Researcher: The target is a dinitrogenase iron-molybdenum cofactor biosynthesis domain-containing protein from Nautiliaceae: MKIAVPTSNEKTICEFIPFCKYFLLYDTETKQKKLINNPMFDIVKEKHIKKRDCGENALHTGEIIPPLLKNYDVELLIAQKLGEGMLDNLEVYNIKYKLTDEKEIEKVI

The starting minibinder has 74 residues: QNHPFIRLSYAMARFVLREARESDDPEDAQFRLDLALDNLRYNPRLSGRERRRLRRAYDRVRRHLRRKFPGQIQ

Structure prediction before any mutation:
Amino acid sequence: MKIAVPTSNEKTICEFIPFCKYFLLYDTETKQKKLINNPMFDIVKEKHIKKRDCGENALHTGEIIPPLLKNYDVELLIAQKLGEGMLDNLEVYNIKYKLTDEKEIEKVI
Amino acid sequence: QNHPFIRLSYAMARFVLREARESDDPEDAQFRLDLALDNLRYNPRLSGRERRRLRRAYDRVRRHLRRKFPGQIQ
Repeated sequence: MKIAVPTSNEKTICEFIPFCKYFLLYDTETKQKKLINNPMFDIVKEKHIKKRDCGENALHTGEIIPPLLKNYDVELLIAQKLGEGMLDNLEVYNIKYKLTDEKEIEKVI
Repeated sequence: QNHPFIRLSYAMARFVLREARESDDPEDAQFRLDLALDNLRYNPRLSGRERRRLRRAYDRVRRHLRRKFPGQIQ
């Protein structure tokens, strides 16, 4: 099973996906870990550098992240919070999710 | 007097400050500090209490980062 977890440090689960540096990809069959960049964080940085107005709803996390995870064959996203738009699109891409209060990645993989 | 910035909720701003404090990259830390500072300056949706609490958190994290990364944090 291929699992994704948002993180900025590879150790703890990052609470708000647009502000997380990476996703940690974990394959439960091979026990291999892979770190991929989070394109939402790049968008946040670009908007800040160009001093563009945006509110929370201008970040479009639910439109960008599910296709990214599908491209890496992710089957399960483990996160602390997911908004309604994200949940809807995870279902469209047939990606399961698990919400957790756990903070340490090693405890959920 | 509109000043373009990324508006954060209080919870997001506090989270961004925690991420700044824990960062091992001074440019990343500075960026996250700047997001929080923009909200202290320009976000009209923060309550007076939230603004005071966020300011105190910002000041604490900034002092910590200036010690952690001397000469690299504004």

Where does it sit?

Modeller: Across target loops bearing Ser8, Phe16, Phe19 and Lys21, and a helical stretch bearing Phe41, Val44, Lys45 and His48. The structures and each mutation's effect are inferred from computed predictions, not measured.

Researcher: Binder Met12 touches target Phe16, Phe19 and Glu56, and binder Phe31 touches target Phe41, Val44, Lys45 and His48. Do M12I and F31L improve complementarity?

Modeller: Yes, predicted binding improves, and this becomes the baseline, the design that mutations build on. Ile12 gives up target Glu56 and Leu31 gives up target Val44, but both keep their aromatic partners. The contacts don't explain the gain.

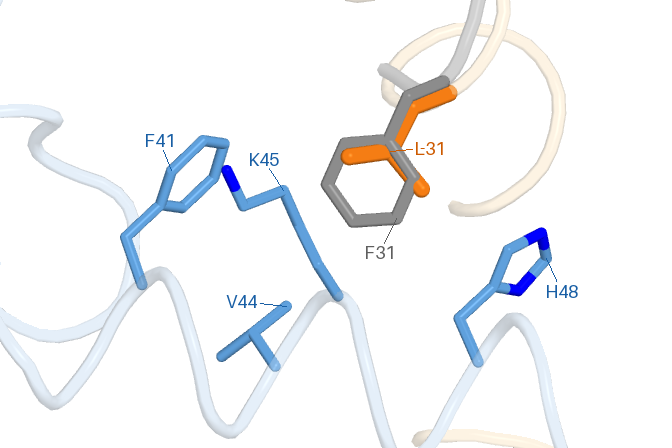
F31L beside target Phe41, Val44, Lys45 and His48, with the old side chain gray, the new orange and target residues blue. The close-ups each come from a single predicted structure, whose polar contacts are dashed; only those that persist from model to model count as bonds in the text.

Researcher: Binder Glu19 hydrogen-bonds to target Ser8. Does E19Q outperform the baseline?

Modeller: No, it is predicted to underperform badly, with no reliable placement on the target. Glutamine can also hydrogen-bond, so the negative charge may matter.

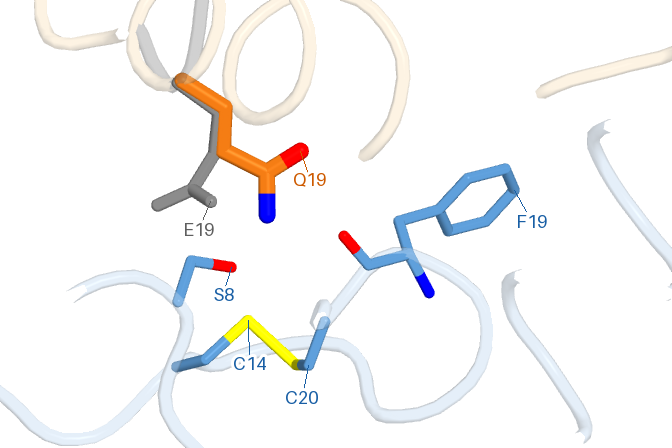
E19Q overlaid on the earlier pose, near target Ser8 and Phe19.

Researcher: Binder Pro4 rests on target Lys51, Arg52 and Asp53, and binder Phe15 on target Cys14, Glu15 and Phe16. Do P4I and F15V favour binding or disfavour it?

Modeller: They strongly disfavour it in the prediction, and no convincing complex forms. Losing either proline's rigidity or the aromatic ring could be responsible.

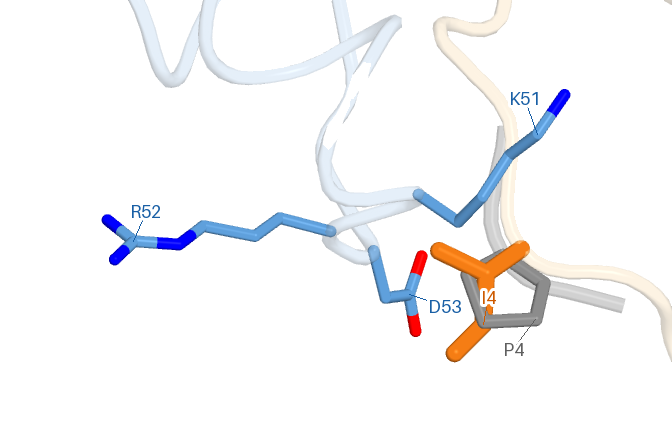
P4I with target Lys51, Arg52 and Asp53.

Researcher: Does E19R, replacing that same partner of target Ser8, improve the fit?

Modeller: No, predicted binding worsens sharply and the pose is uncertain. Both neutralising and reversing the charge fare poorly, suggesting this spot prefers a carboxylate.

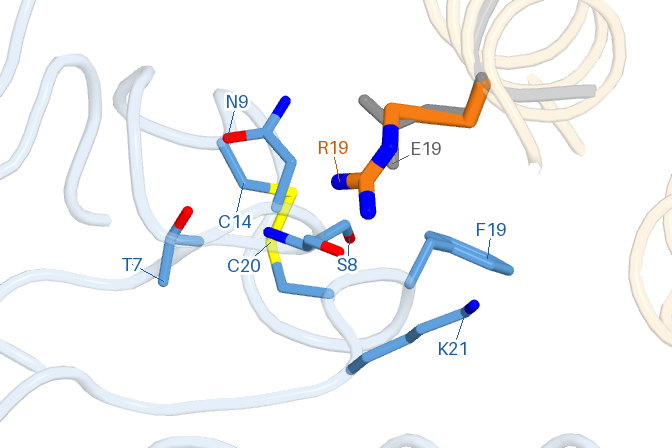
E19R overlaid on the earlier pose, near target Ser8, Asn9 and Lys21.

Researcher: Binder Ile12 contacts target Phe16 and Phe19, while binder Arg32 touches target Phe41 and hydrogen-bonds to the target's Phe19 backbone. Does I12E with R32W beat the baseline?

Modeller: No, it is expected to bind less well. Glu12 keeps the same partners. Trp32 meets target Phe19, Phe41 and Val44 but lacks the backbone hydrogen bond, and binder Pro4 and Ile6 lose some packing. Either loss might contribute.

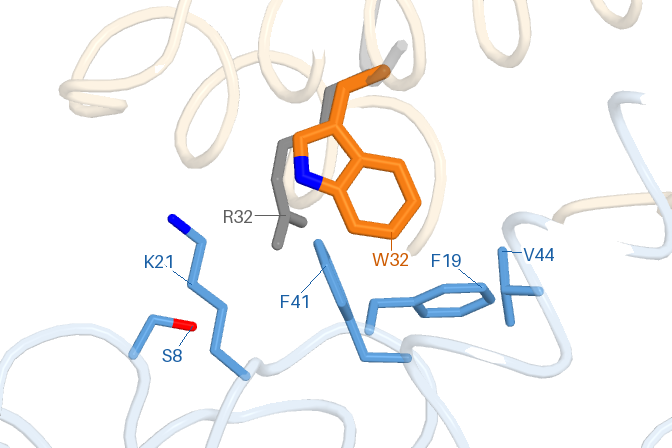
R32W among target Phe19, Phe41 and Val44.

Researcher: Binder Leu8 and Leu35 both touch target Phe19, with Leu35 also reaching target His48. Do L8Q and L35F help binding or hinder it?

Modeller: They hinder predicted binding greatly, leaving no dependable pose. Glutamine may be too polar beside the target's ring, or phenylalanine too bulky for the space.

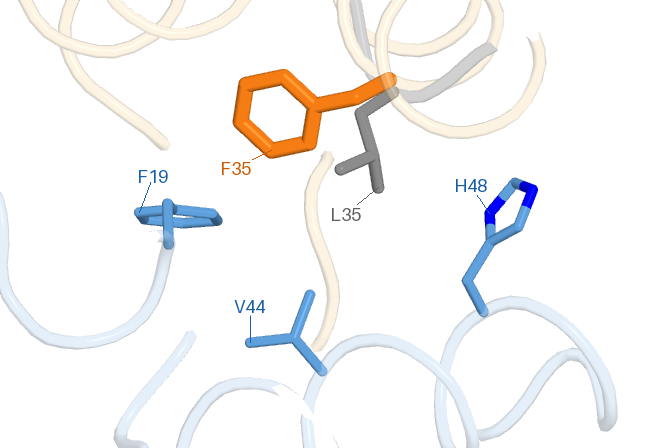
L35F overlaid on the earlier pose, near target Phe19, Val44 and His48.

Researcher: Binder Ile6 lies against target Val44, His48 and Cys54. Binder Arg7 touches target Gly55 and forms a salt bridge with target Glu56. Do I6S and R7Y improve complementarity?

Modeller: No, modelled binding is far worse. Neither new residue holds a contact, and binder Pro4 and Phe5 pick up contacts on the target helix. The loop seems to rearrange without making up the loss.

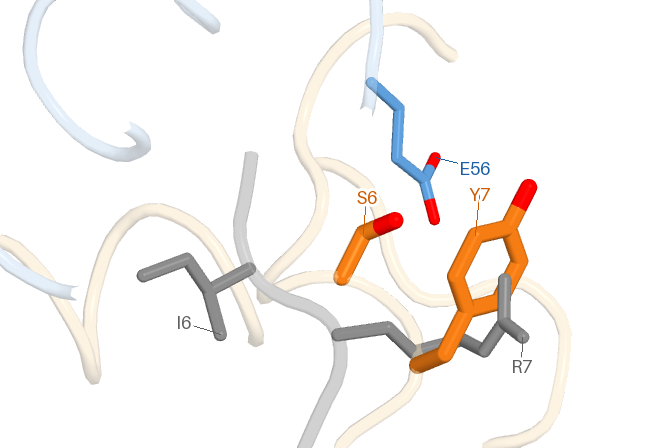
I6S and R7Y near target Glu56, with the old binder overlaid on the new pose.

Researcher: The next round pairs I12E with R21Y. Binder Ile12 sits on target Phe16 and Phe19, while binder Arg21 has no stable target partner. Does this variant outperform the baseline?

Modeller: Yes, it is predicted to, and both mutations carry forward. Glu12 still touches both rings, probably through its methylene groups, and Tyr21 makes no lasting contact. Binder Ala11 gains target Phe16, and binder Phe15 gains target Phe19. The first helix may sit more snugly, though neither mutation can take sole credit.

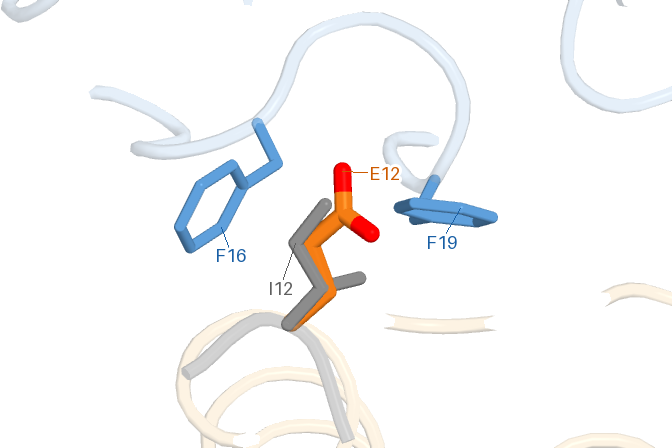
I12E against target Phe16 and Phe19.

Researcher: Binder Asp28 forms a salt bridge with target Lys21, and binder Leu31 touches target Phe41, Lys45 and His48. Do D28L and L31F favour binding or disfavour it?

Modeller: They heavily disfavour computed binding. Leu28 touches target Lys21 and Phe41, and Phe31 regains target Val44, but the salt bridge is gone. Extra packing may not repay that loss, although both positions change at once.

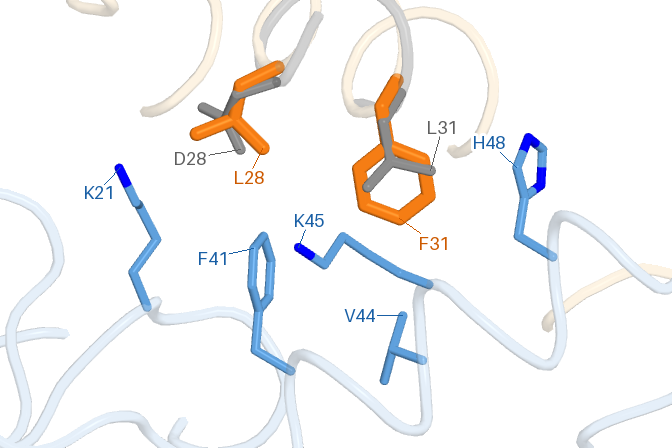
D28L and L31F with target Lys21, Phe41 and Val44.

Researcher: Binder Phe15 now spans target Cys14, Glu15, Phe16 and Phe19. Does F15L improve the fit?

Modeller: No, predicted binding falls steeply. Leu15 reaches only target Phe16. Hydrophobicity alone seems insufficient, and the broad, flat ring probably bridges this loop as leucine cannot.

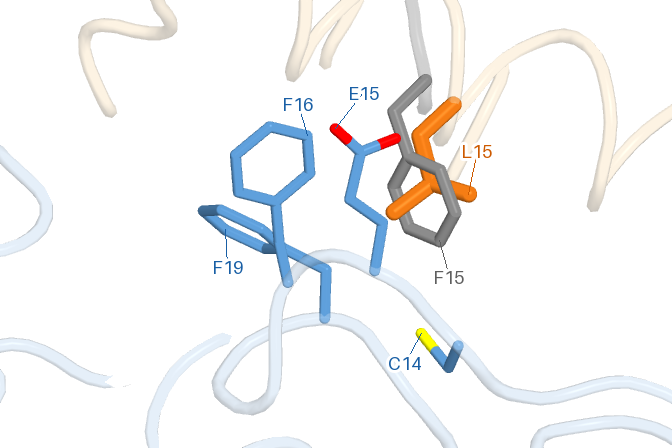
F15L beside target Cys14, Glu15, Phe16 and Phe19.

Researcher: In this baseline, binder Arg7 only grazes target Asn57. Does R7K do better?

Modeller: No, the two are predicted to perform alike, so arginine stays. Lysine keeps the charge and the glancing contact, which probably contributes little.

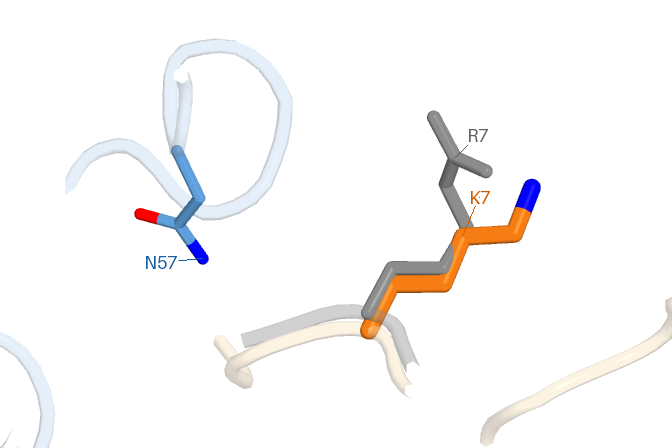
R7K near target Asn57.

Researcher: Binder Phe5 has no consistent target contact, and binder Ala11 touches target Phe16. Do F5L and A11L help binding or hinder it?

Modeller: They hinder it in the prediction. Leu5 picks up target Lys51 and Leu11 retains target Phe16, so the contacts offer no clear reason.

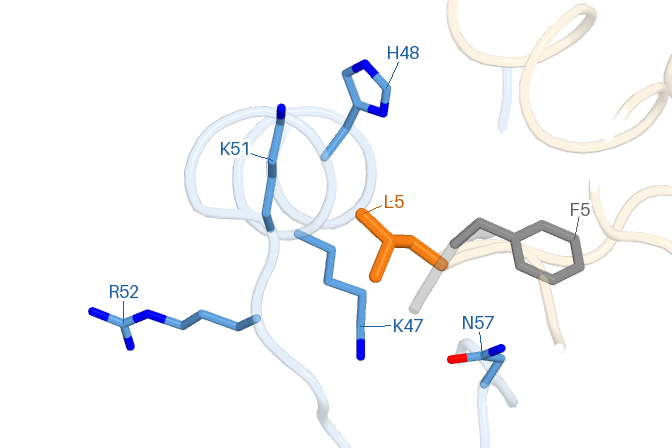
F5L near target Lys47, His48 and Lys51.

Researcher: Binder Phe15 covers the target's Phe16 loop, and binder Arg32 meets target Phe41 and the Phe19 backbone. Do F15S and R32M improve complementarity?

Modeller: No, expected binding is much worse. Ser15 hydrogen-bonds to target Glu15 but loses the ring's packing, while Met32 keeps only target Phe41. Binder Glu19 also lets go of target Ser8. Together these losses plausibly outweigh the new contacts.

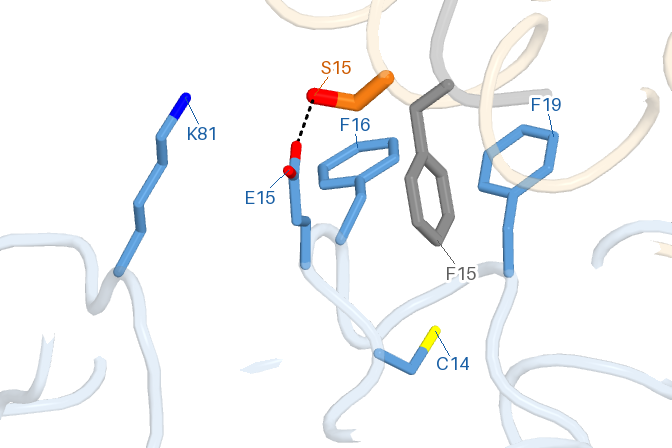
F15S with target Glu15, Phe16 and Phe19.

Researcher: Does R32Y alone, replacing the arginine that touches target Phe41 and bonds to the target's Phe19 backbone, outperform the baseline?

Modeller: Yes, it is predicted to bind better, and it is kept. Tyr32 preserves the backbone hydrogen bond while lying against both target rings. Binder Asp28 adds a salt bridge to target Lys45, and binder Asp34 a hydrogen bond to target His48. Tyrosine seems to combine aromatic packing with a bond that tryptophan and methionine miss.

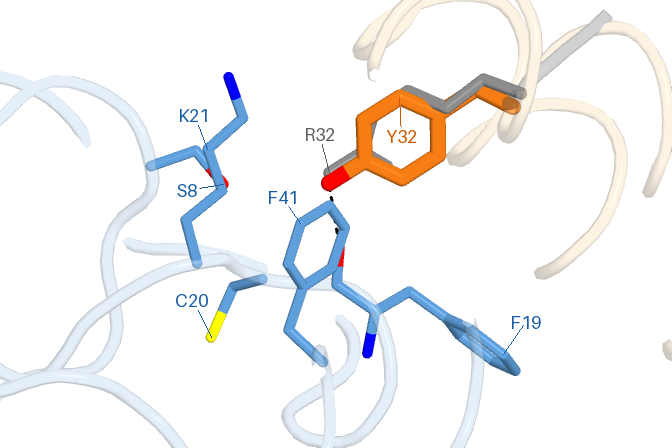
R32Y among target Phe19, Lys21 and Phe41.

Researcher: Binder Pro4 touches target Lys51 and Asp53, and binder Phe15 still covers the target's Phe16 loop. Do P4R and F15W favour binding or disfavour it?

Modeller: They strongly disfavour modelled binding. Arg4 merely brushes target Lys51 and Arg52. Trp15 adds target Cys20, but binder Ala11 loses target Phe16. A looser binder loop or an oversized ring could explain it.

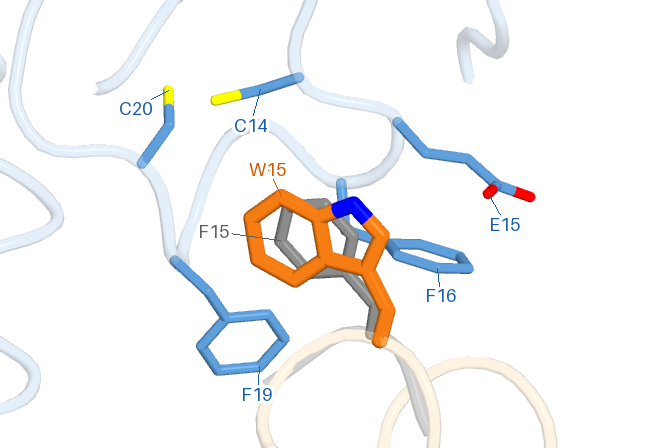
F15W beside target Phe16, Phe19 and Cys20.

Researcher: Binder Glu22 skims target Asn9, and binder Leu35 now rests on target Val44. Do E22D and L35R improve the fit?

Modeller: No, predicted binding drops sharply. Asp22 holds no contact. Arg35 hydrogen-bonds to the target backbone at Val44 and Glu46, but binder Asp28 loses its bridge to target Lys45, and binder Leu31 loses target Phe41. The long, charged side chain may unsettle the second helix.

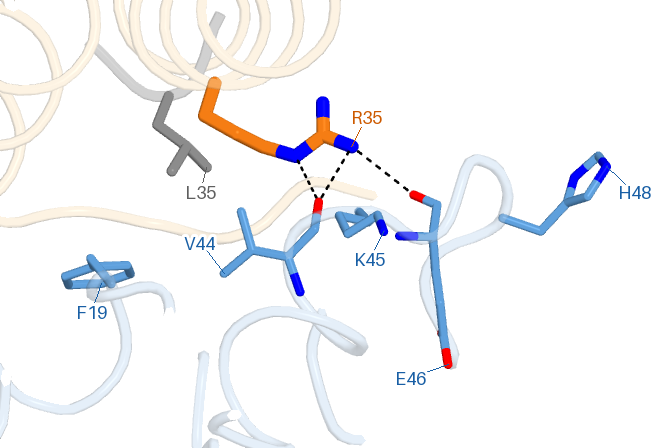
L35R near target Val44, Lys45 and Glu46.

Researcher: With binder Phe15 on the target's Phe16 loop and binder Leu35 on target Val44, does F15L plus L35Y beat the baseline?

Modeller: No, it is predicted to fall far short. Tyr35 adds target Phe19, His48 and a bond to the Val44 backbone, but Leu15 loses target Cys14 and Phe19. F15L fares badly alone, so tyrosine's own effect is unclear.

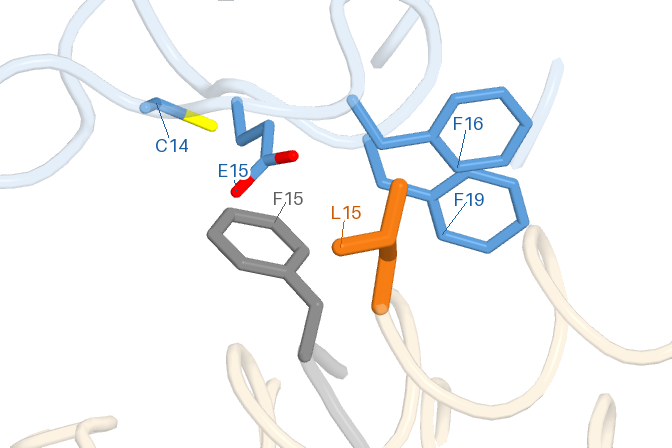
F15L with target Cys14, Glu15, Phe16 and Phe19.

Researcher: Binder Leu31 touches target Phe41, Lys45 and His48, and binder Asp34 hydrogen-bonds to that histidine. Do L31M and D34T help binding or hinder it?

Modeller: They hinder predicted binding. Met31 trades target His48 for Val44, and Thr34 has no steady partner. Releasing the histidine is a likely cost.

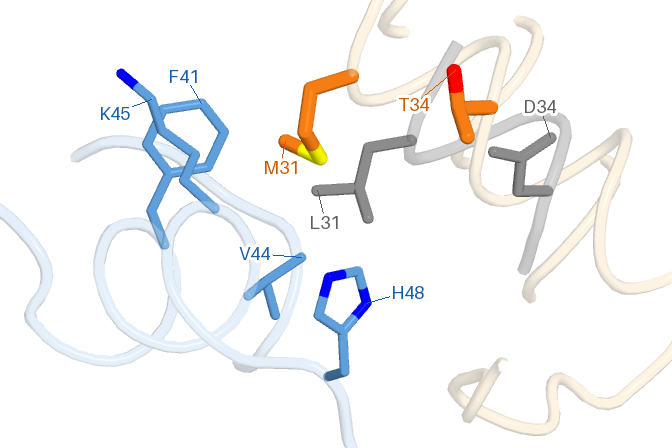
L31M and D34T beside target Phe41, Val44, Lys45 and His48.

Researcher: Which design comes out best overall?

Modeller: The one carrying M12E, R21Y, F31L and R32Y relative to the start. It has a confidently modelled interface and is predicted to bind far better than the original: QNHPFIRLSYAEARFVLREAYESDDPEDAQLYLDLALDNLRYNPRLSGRERRRLRRAYDRVRRHLRRKFPGQIQ

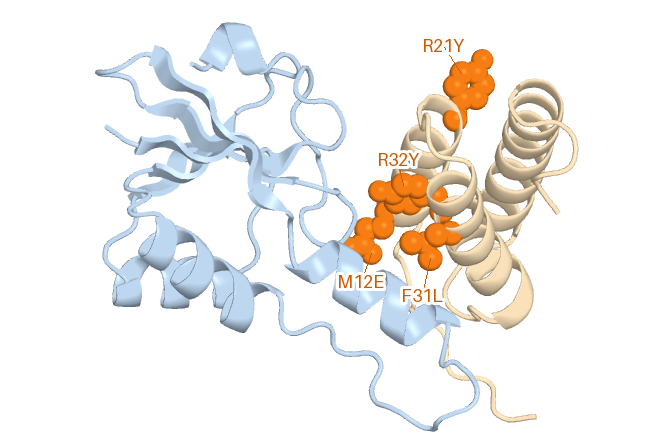
The final complex, with the target pale blue, the binder pale orange and changed side chains as orange spheres.

Researcher: What does this target want from a binder?

Modeller: The predictions favour covering target Phe16 and Phe19 with binder Phe15, supported by Leu8, Ala11, Glu12 and Val16. At binder position 32, they favour tyrosine, which both packs and hydrogen-bonds to the target backbone. Binder leucines at 31 and 35 suit the target helix, with binder Pro4 and Ile6 adding packing from the loop.

Around that core they favour acidic binder residues: Glu19 for target Ser8, Asp28 for target Lys21 and Lys45, and Asp34 for target His48. The clearest things to avoid in the binder are shrinking Phe15 and removing Glu19's charge. Paired mutations also argue, less directly, against enlarging Leu35, replacing either aspartate, or disturbing Pro4, Ile6 and Leu8.